# Side-chain swaps in a minibinder against a DUF882 domain-containing protein

The target is a DUF882 domain-containing protein from unclassified Elusimicrobiota.

Target sequence: MDETEAASYIADRETPLENSEKGLQQAPDGENLGGDGTVTLYHQWHRETLQVRYRDARGNYLPQALAQIRRLFRCRLTGRETEVPAKLIEIIDALQDRLGNRTVTVICGYRSPELNGALADASGGVAKQSLHMRGWAADIKIDGVRTSALRDAARALRAGGVGYYPSDGFVHVDVGPVRTW

Starting binder: MSLLEEIEKLAKEIEKKNPDLKVSYYPGLNVIIIVDKDGKIIDVFGAKDKEKLIEFLREFLRKR

Predicted complex (target, then binder):
Amino acid sequence: MDETEAASYIADRETPLENSEKGLQQAPDGENLGGDGTVTLYHQWHRETLQVRYRDARGNYLPQALAQIRRLFRCRLTGRETEVPAKLIEIIDALQDRLGNRTVTVICGYRSPELNGALADASGGVAKQSLHMRGWAADIKIDGVRTSALRDAARALRAGGVGYYPSDGFVHVDVGPVRTW
Amino acid sequence: MSLLEEIEKLAKEIEKKNPDLKVSYYPGLNVIIIVDKDGKIIDVFGAKDKEKLIEFLREFLRKR
Repeated sequence: MDETEAASYIADRETPLENSEKGLQQAPDGENLGGDGTVTLYHQWHRETLQVRYRDARGNYLPQALAQIRRLFRCRLTGRETEVPAKLIEIIDALQDRLGNRTVTVICGYRSPELNGALADASGGVAKQSLHMRGWAADIKIDGVRTSALRDAARALRAGGVGYYPSDGFVHVDVGPVRTW
Repeated sequence: MSLLEEIEKLAKEIEKKNPDLKVSYYPGLNVIIIVDKDGKIIDVFGAKDKEKLIEFLREFLRKR
């Protein structure tokens, strides 16, 4: 393995969306992906559990529930919140429902510019235009579910980007273009 | 036993010896951020492999 190949492997720890100028200017609308409209989430860093109905039987998104989810997803460094697209919640709900209704652990949601900057200064693998900075991505795991099974379920939704991180035991999901890594 | 478990163990040991500090590990990116009780960054360390993170945490624990 030459030095160029090794450097490329290390630098690709996070695959950014580089073409956001004209492509994904706004979050996609919410889309029912087969979940039951309820999520049970645990944020690993904040050590907070949230169980909430976010979509009613008529398909309406419930503002109070969305606000609770925005707070759960807040930046690990600054505590700042950002909008979380309903479609991201739909992805998580669908995965939860397909994988035994187990609690979904959120490792990382929104990354503020302050947090993303500190990470980028310390690592060459951080995307400067990560969808985490828009609140459009989450790093998740499900206790008792293999990381590869979570990955396969997420890819089957065809609802956005799916990143596979087996050595760290998590999957990245987002509402960007359908893509995998 | 795993490297991830060792990182998590060392982070907890640092916090136990230094109750005013919090040690945050960012998996996937292999970055550690250490903050004080006010949220001020005390140290930031990233490396391409987890063994280097463990070495950093052990040195931090020894010094503090």

All structures and binding outcomes here are computed predictions, untested by experiment.

## 1. Ser24Ala + Gly46Glu

With Ser24Ala + Gly46Glu on the binder, predicted affinity falls sharply relative to the parent, the best design so far. In the parent, Ser24 on the first strand rests against target Trp45 and hydrogen-bonds to target Arg76, while Gly46 on the third strand grazes target Ala122. The candidate cannot be placed reliably. Losing the hydroxyl or adding a charged side chain could each be responsible.

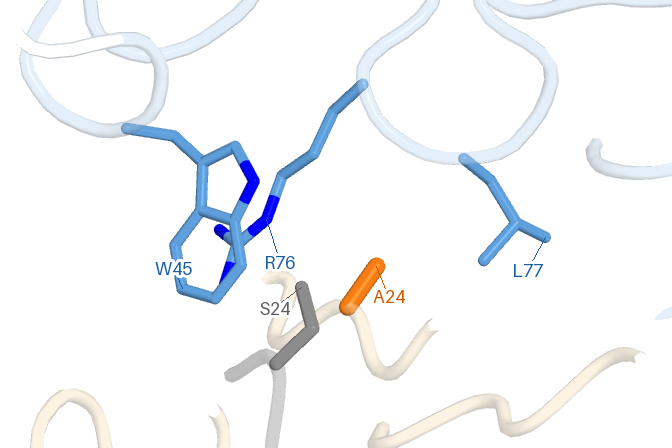
Ser24Ala near target Trp45, Arg76 and Leu77, with the old side chain gray, the new one orange and target residues blue. These views use one predicted model apiece and draw its polar contacts as dashes; a bond that most other predictions lack is treated as absent in the text.

## 2. Pro27Lys

Compared with the parent, the binder carrying Pro27Lys shows a large loss of predicted affinity. Pro27 lies in a binder loop, seated against target Ile107, Asp168 and Phe170. With lysine, no dependable binding mode emerges. A compact ring that also restrains the loop probably suits this partly hydrophobic patch better than a long, charged chain.

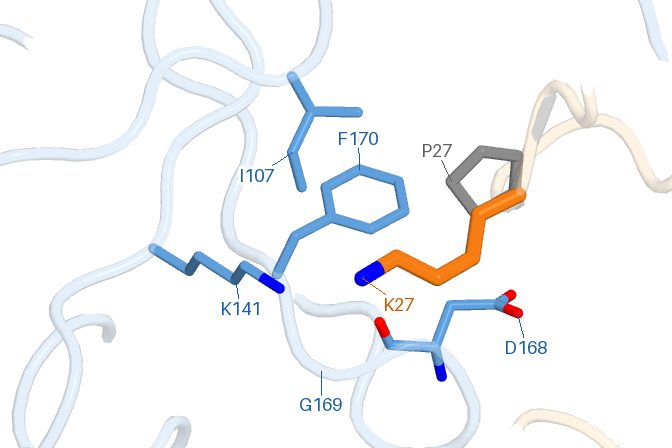
Pro27Lys, laid onto the parent's pose, near target Ile107, Lys141, Asp168, Gly169 and Phe170.

## 3. Tyr26Asn

The predicted effect of Tyr26Asn on binding is strongly detrimental. Tyr26, on the binder's first strand, lies against Leu115 and Leu119 in a target helix, and the candidate's position on the target is uncertain. Small, polar asparagine is presumably unable to cover these leucines as the aromatic ring does.

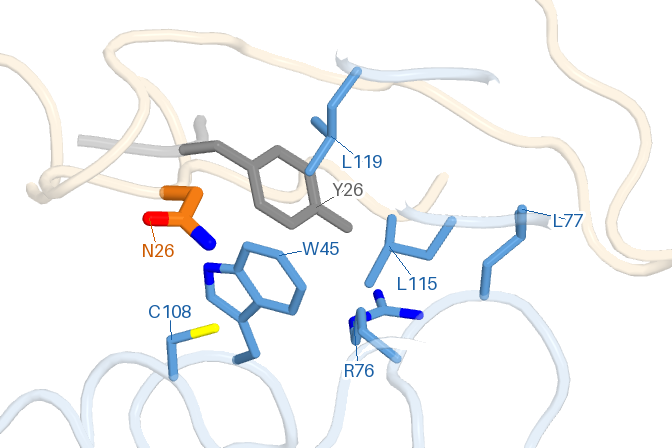
Tyr26Asn among target Trp45, Arg76, Leu77, Cys108, Leu115 and Leu119.

## 4. Pro27Val + Asn30Gln

It would seem that Pro27Val + Asn30Gln leaves predicted affinity lower. The parent's Asn30, on the second strand, only brushes target Arg13 and Asp168, and the candidate has no trustworthy placement. Valine is hydrophobic but lacks proline's backbone constraint, which may matter beside target Ile107 and Phe170, although the glutamine could also contribute.

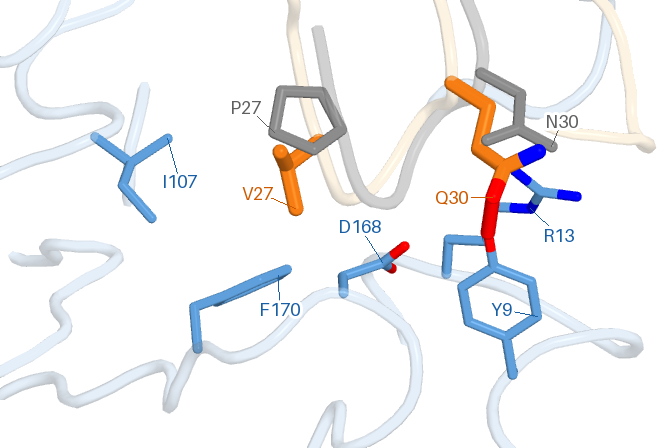
Pro27Val + Asn30Gln with target Tyr9, Arg13, Ile107, Asp168 and Phe170.

## 5. Lys12Glu

The Lys12Glu variant is predicted to engage the target more strongly than the parent does. Lys12, on the binder's first helix, has no lasting target contact, whereas Glu12 just reaches target Arg47. The backbone hydrogen bond from binder Gly28 to target Arg13 disappears. So light a new contact explains little, but reversing the charge plausibly helps this helix approach an arginine-bearing surface. This candidate becomes the parent.

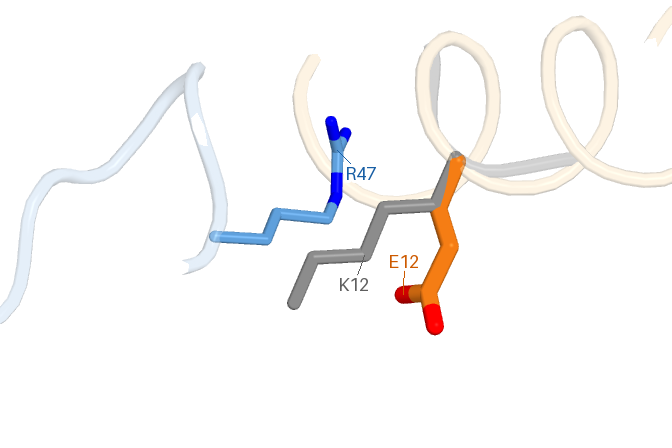
Lys12Glu near target Arg47, with the old binder laid onto the new pose.

## 6. Gly39Ile

With Gly39Ile on the binder, modelled affinity drops steeply relative to the parent. Gly39, in a loop, skims target Leu77, while isoleucine settles against target Thr78. Elsewhere, binder Ser24 loses its packing on target Trp45, and binder Gly28 loses its backbone hydrogen bond to target Asp168. The loop may need glycine's small size or backbone freedom to keep the rest of the interface aligned.

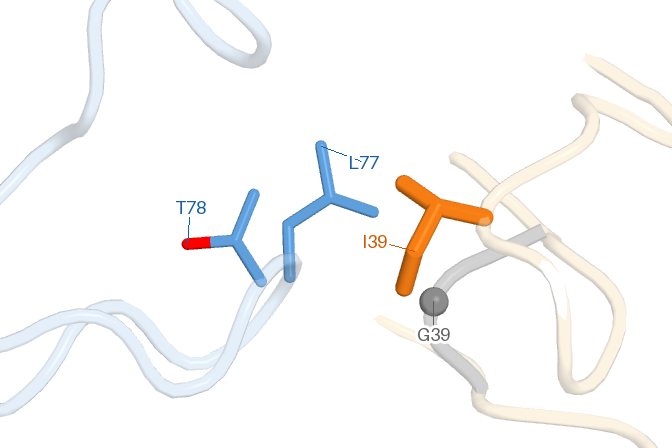
Gly39Ile beside target Leu77 and Thr78.

## 7. Ser24Ile + Gly39Val

Against the parent, the binder carrying Ser24Ile + Gly39Val shows a major loss of computed affinity. No reliable complex is obtained. Isoleucine cannot supply the hydroxyl that Ser24 offers at target Arg76, and valine again puts a branched side chain into the loop near target Leu77. The Gly39 swap alone might suffice, given the previous candidate.

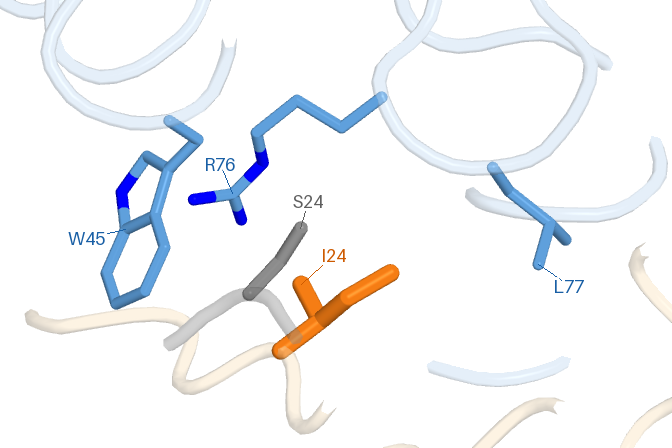
Ser24Ile near target Trp45, Arg76 and Leu77.

## 8. Glu8Arg + Glu15Asp

The effect of Glu8Arg + Glu15Asp on predicted binding is detrimental. Both positions lie on the binder's first helix. In the parent, Glu8 contacts target Gln44 and Trp45 and forms a salt bridge with target Lys141, while Glu15 pairs with target Arg47 and Arg76. Arg8 instead brings positive charge near that lysine, and the shorter Asp15 holds no stable contact. The binder's first strand also rearranges, with the Tyr25 backbone switching from target Trp45 to Arg76. Both charge and reach probably matter, though their shares cannot be separated.

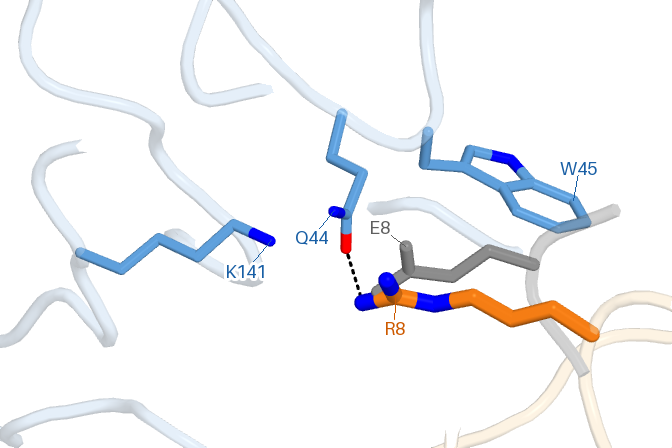
Glu8Arg with target Gln44, Trp45 and Lys141.

## 9. Ala11Ser + Pro27Asn

Ala11Ser + Pro27Asn appears to leave predicted affinity lower. Ala11, on the first helix, lightly touches target Trp45 and Arg47, and serine does not sustain those contacts. Asn27 keeps proline's neighbors, target Ile107, Asp168 and Phe170, so proline is not the only residue that can sit there. Binder Tyr25 gains hydrogen bonds to target Arg76 and Asp168, but binder Glu8 loses its packing and its salt bridge to target Lys141. The cost may lie in a loosened helix, which either swap could cause.

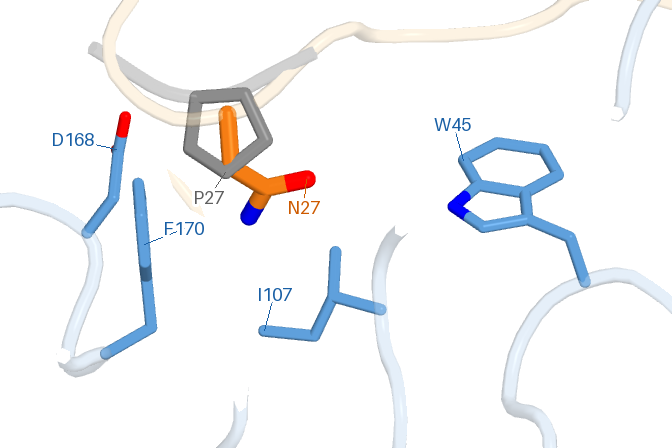
Pro27Asn among target Trp45, Ile107, Asp168 and Phe170.

## 10. Val23Ala + Ser24Ala

The Val23Ala + Ser24Ala variant is expected to engage the target less strongly than the parent. In the parent, both the Val23 backbone and Ser24 hydrogen-bond to target Arg76. Both bonds vanish, with Ala23 only grazing target Trp45 and Ala24 still lying against it. Binder Glu8 also loses its contacts, which new ones at binder Leu4, Lys22 and Tyr25 apparently do not offset. Since alanine has the same backbone groups as valine, the strand has probably shifted.

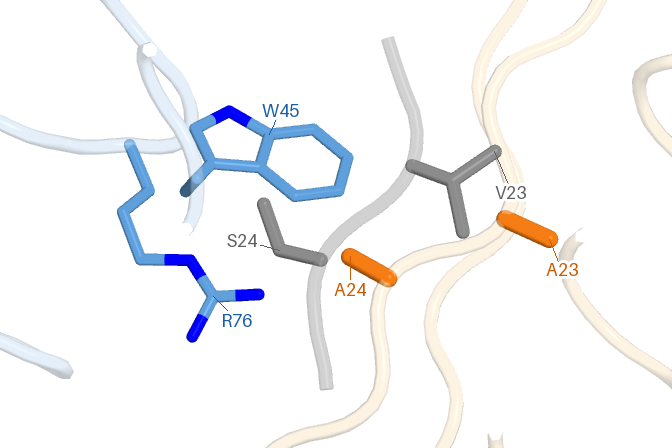
Val23Ala + Ser24Ala beside target Trp45 and Arg76.

## 11. Leu4Val + Lys63Arg

With Leu4Val + Lys63Arg on the binder, predicted affinity rises sharply relative to the parent. Leu4, early in the first helix, makes only glancing contact with target Lys141 and Asp168, while Val4 fits against Asp168. Position 63, on the second helix, has no persistent target contact as either residue. Binder Glu8 and Val35 lose packing on target Gln44 and Leu77, respectively, and Gly28 loses its backbone bond to target Asp168. Valine may let the helix sit closer, but neither swap is tested alone and the contacts do not explain so large a gain. Both swaps are carried forward.

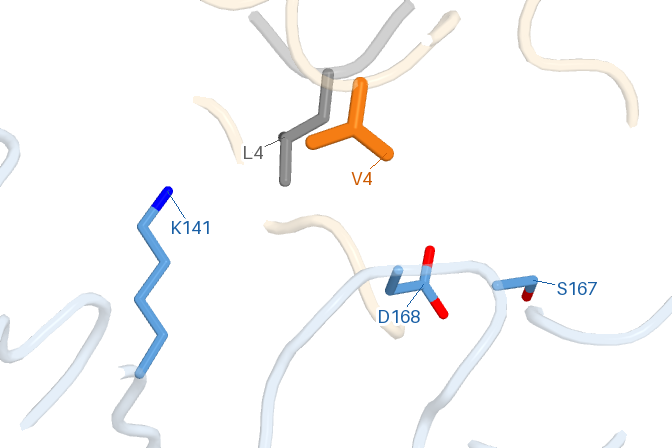
Leu4Val near target Lys141, Ser167 and Asp168.

## 12. Tyr25Arg

Relative to the parent, the binder carrying Tyr25Arg shows a large loss of predicted affinity. Tyr25, on the first strand, both packs against target Trp45 and hydrogen-bonds to it through the backbone. Arg25 makes a backbone bond to target Arg76 instead, and the binder shifts. Binder Lys22 and Tyr26 pick up contacts, but Val4 leaves target Asp168 and Glu8 leaves target Gln44 and Trp45. Aromatic packing on the tryptophan likely helps position strand and helix together.

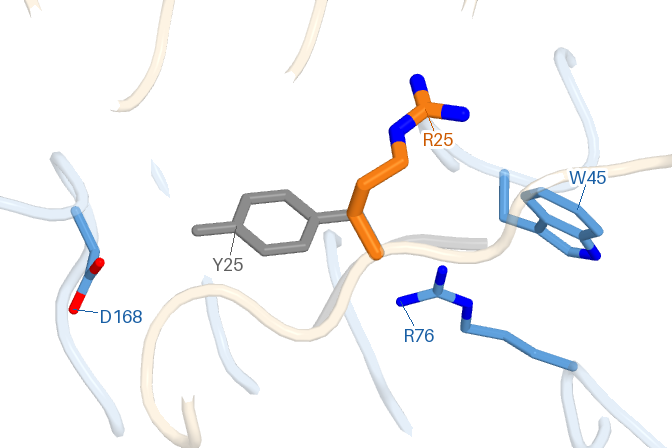
Tyr25Arg with target Trp45, Arg76 and Asp168.

## 13. Glu8Gly + Ile41Leu

The modelled effect of Glu8Gly + Ile41Leu on binding is unfavorable. Glycine gives up Glu8's hydrogen bond to target Gln44 and salt bridge to target Lys141, and keeps only a faint contact with target Trp45. It also tends to destabilize helices. In a binder loop, Leu41 merely brushes target Leu77, against which isoleucine packs. Either loss could account for the result.

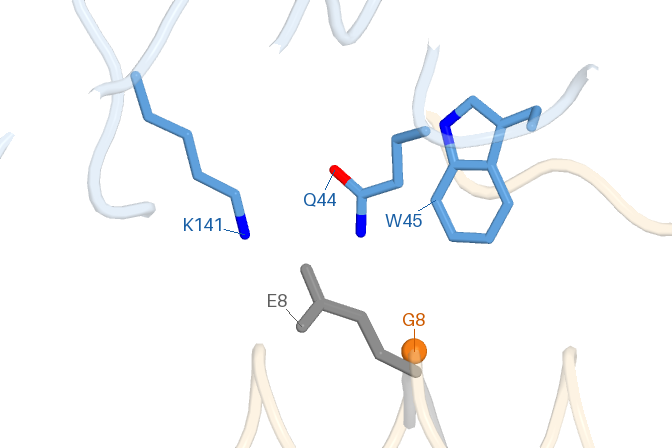
Glu8Gly near target Gln44, Trp45 and Lys141.

## 14. Lys22Arg + Val35Thr

It would seem that Lys22Arg + Val35Thr leaves predicted affinity higher. On the first strand, Arg22 lies against target Arg76 just as lysine does, despite the like charges. On the second, Thr35 retains valine's marginal contact with target Leu77. Arginine side chains can stack on each other, and threonine may suit an exposed edge, but the unchanged contacts leave the gain unexplained. The candidate replaces the parent.

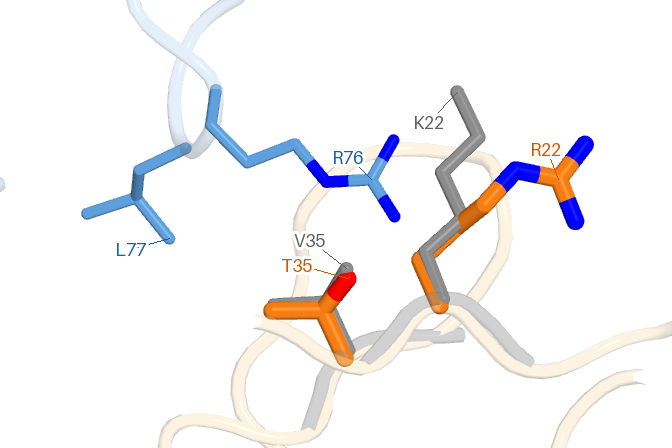
Lys22Arg + Val35Thr beside target Arg76 and Leu77.

## 15. Tyr26His

The Tyr26His variant is predicted to engage the target far less strongly than the parent. Tyr26 covers target Cys108, Leu115 and Leu119, whereas histidine keeps the leucines but trades Cys108 for Arg76. Binder Glu8 and Glu15 lose salt bridges to target Lys141 and Arg76, respectively, and binder Ala11 comes off target Trp45. Together with the asparagine result, this suggests that the site needs a large, mostly hydrophobic ring.

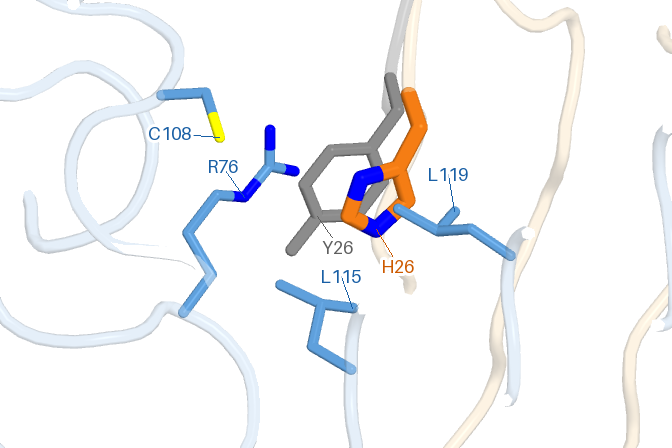
Tyr26His among target Arg76, Cys108, Leu115 and Leu119.

## Resulting design

The best design is candidate 14, which carries Leu4Val + Lys12Glu + Lys22Arg + Val35Thr + Lys63Arg. Its interface is modelled with confidence, and its predicted binding is much stronger than that of the starting binder.

Final binder: MSLVEEIEKLAEEIEKKNPDLRVSYYPGLNVIIITDKDGKIIDVFGAKDKEKLIEFLREFLRRR

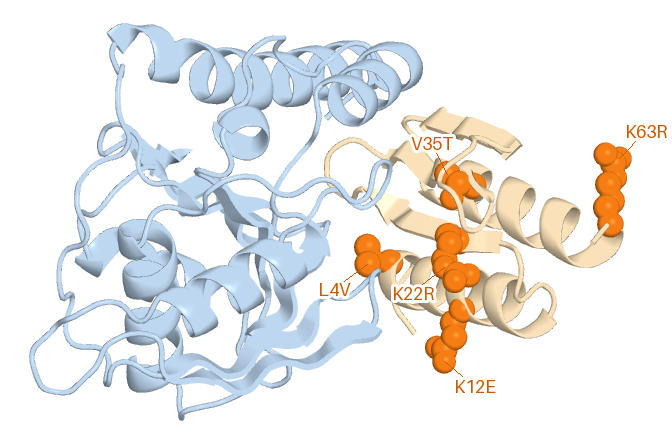
The whole final complex, with the target pale blue, the binder pale orange and side chains that differ from the start as orange spheres.

## What the predictions favor against this target

The predictions favor a binder strand held at target Trp45 and Arg76 by backbone hydrogen bonds from Tyr25 and Val23, supported by a small hydroxyl side chain at position 24. The clearest single-swap evidence supports tyrosine at 25 against target Trp45, tyrosine at 26 over target Cys108, Leu115 and Leu119, proline at 27 against target Ile107 and Phe170, and glycine at 39. Binder Leu29 and Val31 add hydrophobic cover around target Leu119, and Lys50 pairs with target Asp168, though these three are never varied.

On the binder's first helix, the models prefer glutamate at 8 for target Gln44 and Lys141, at 12 near target Arg47, and at 15 for target Arg47 and Arg76. Compact nonpolar residues at 4 and 11, arginine at 22 and isoleucine at 41 also appear suitable, on evidence from paired swaps only.

The changes to avoid, by these predictions, are smaller polar residues at binder position 26, positive charge at 8, 25 or 27, and branched side chains at 39. A new local contact does not appear to compensate for loosening the first helix or strand from the target.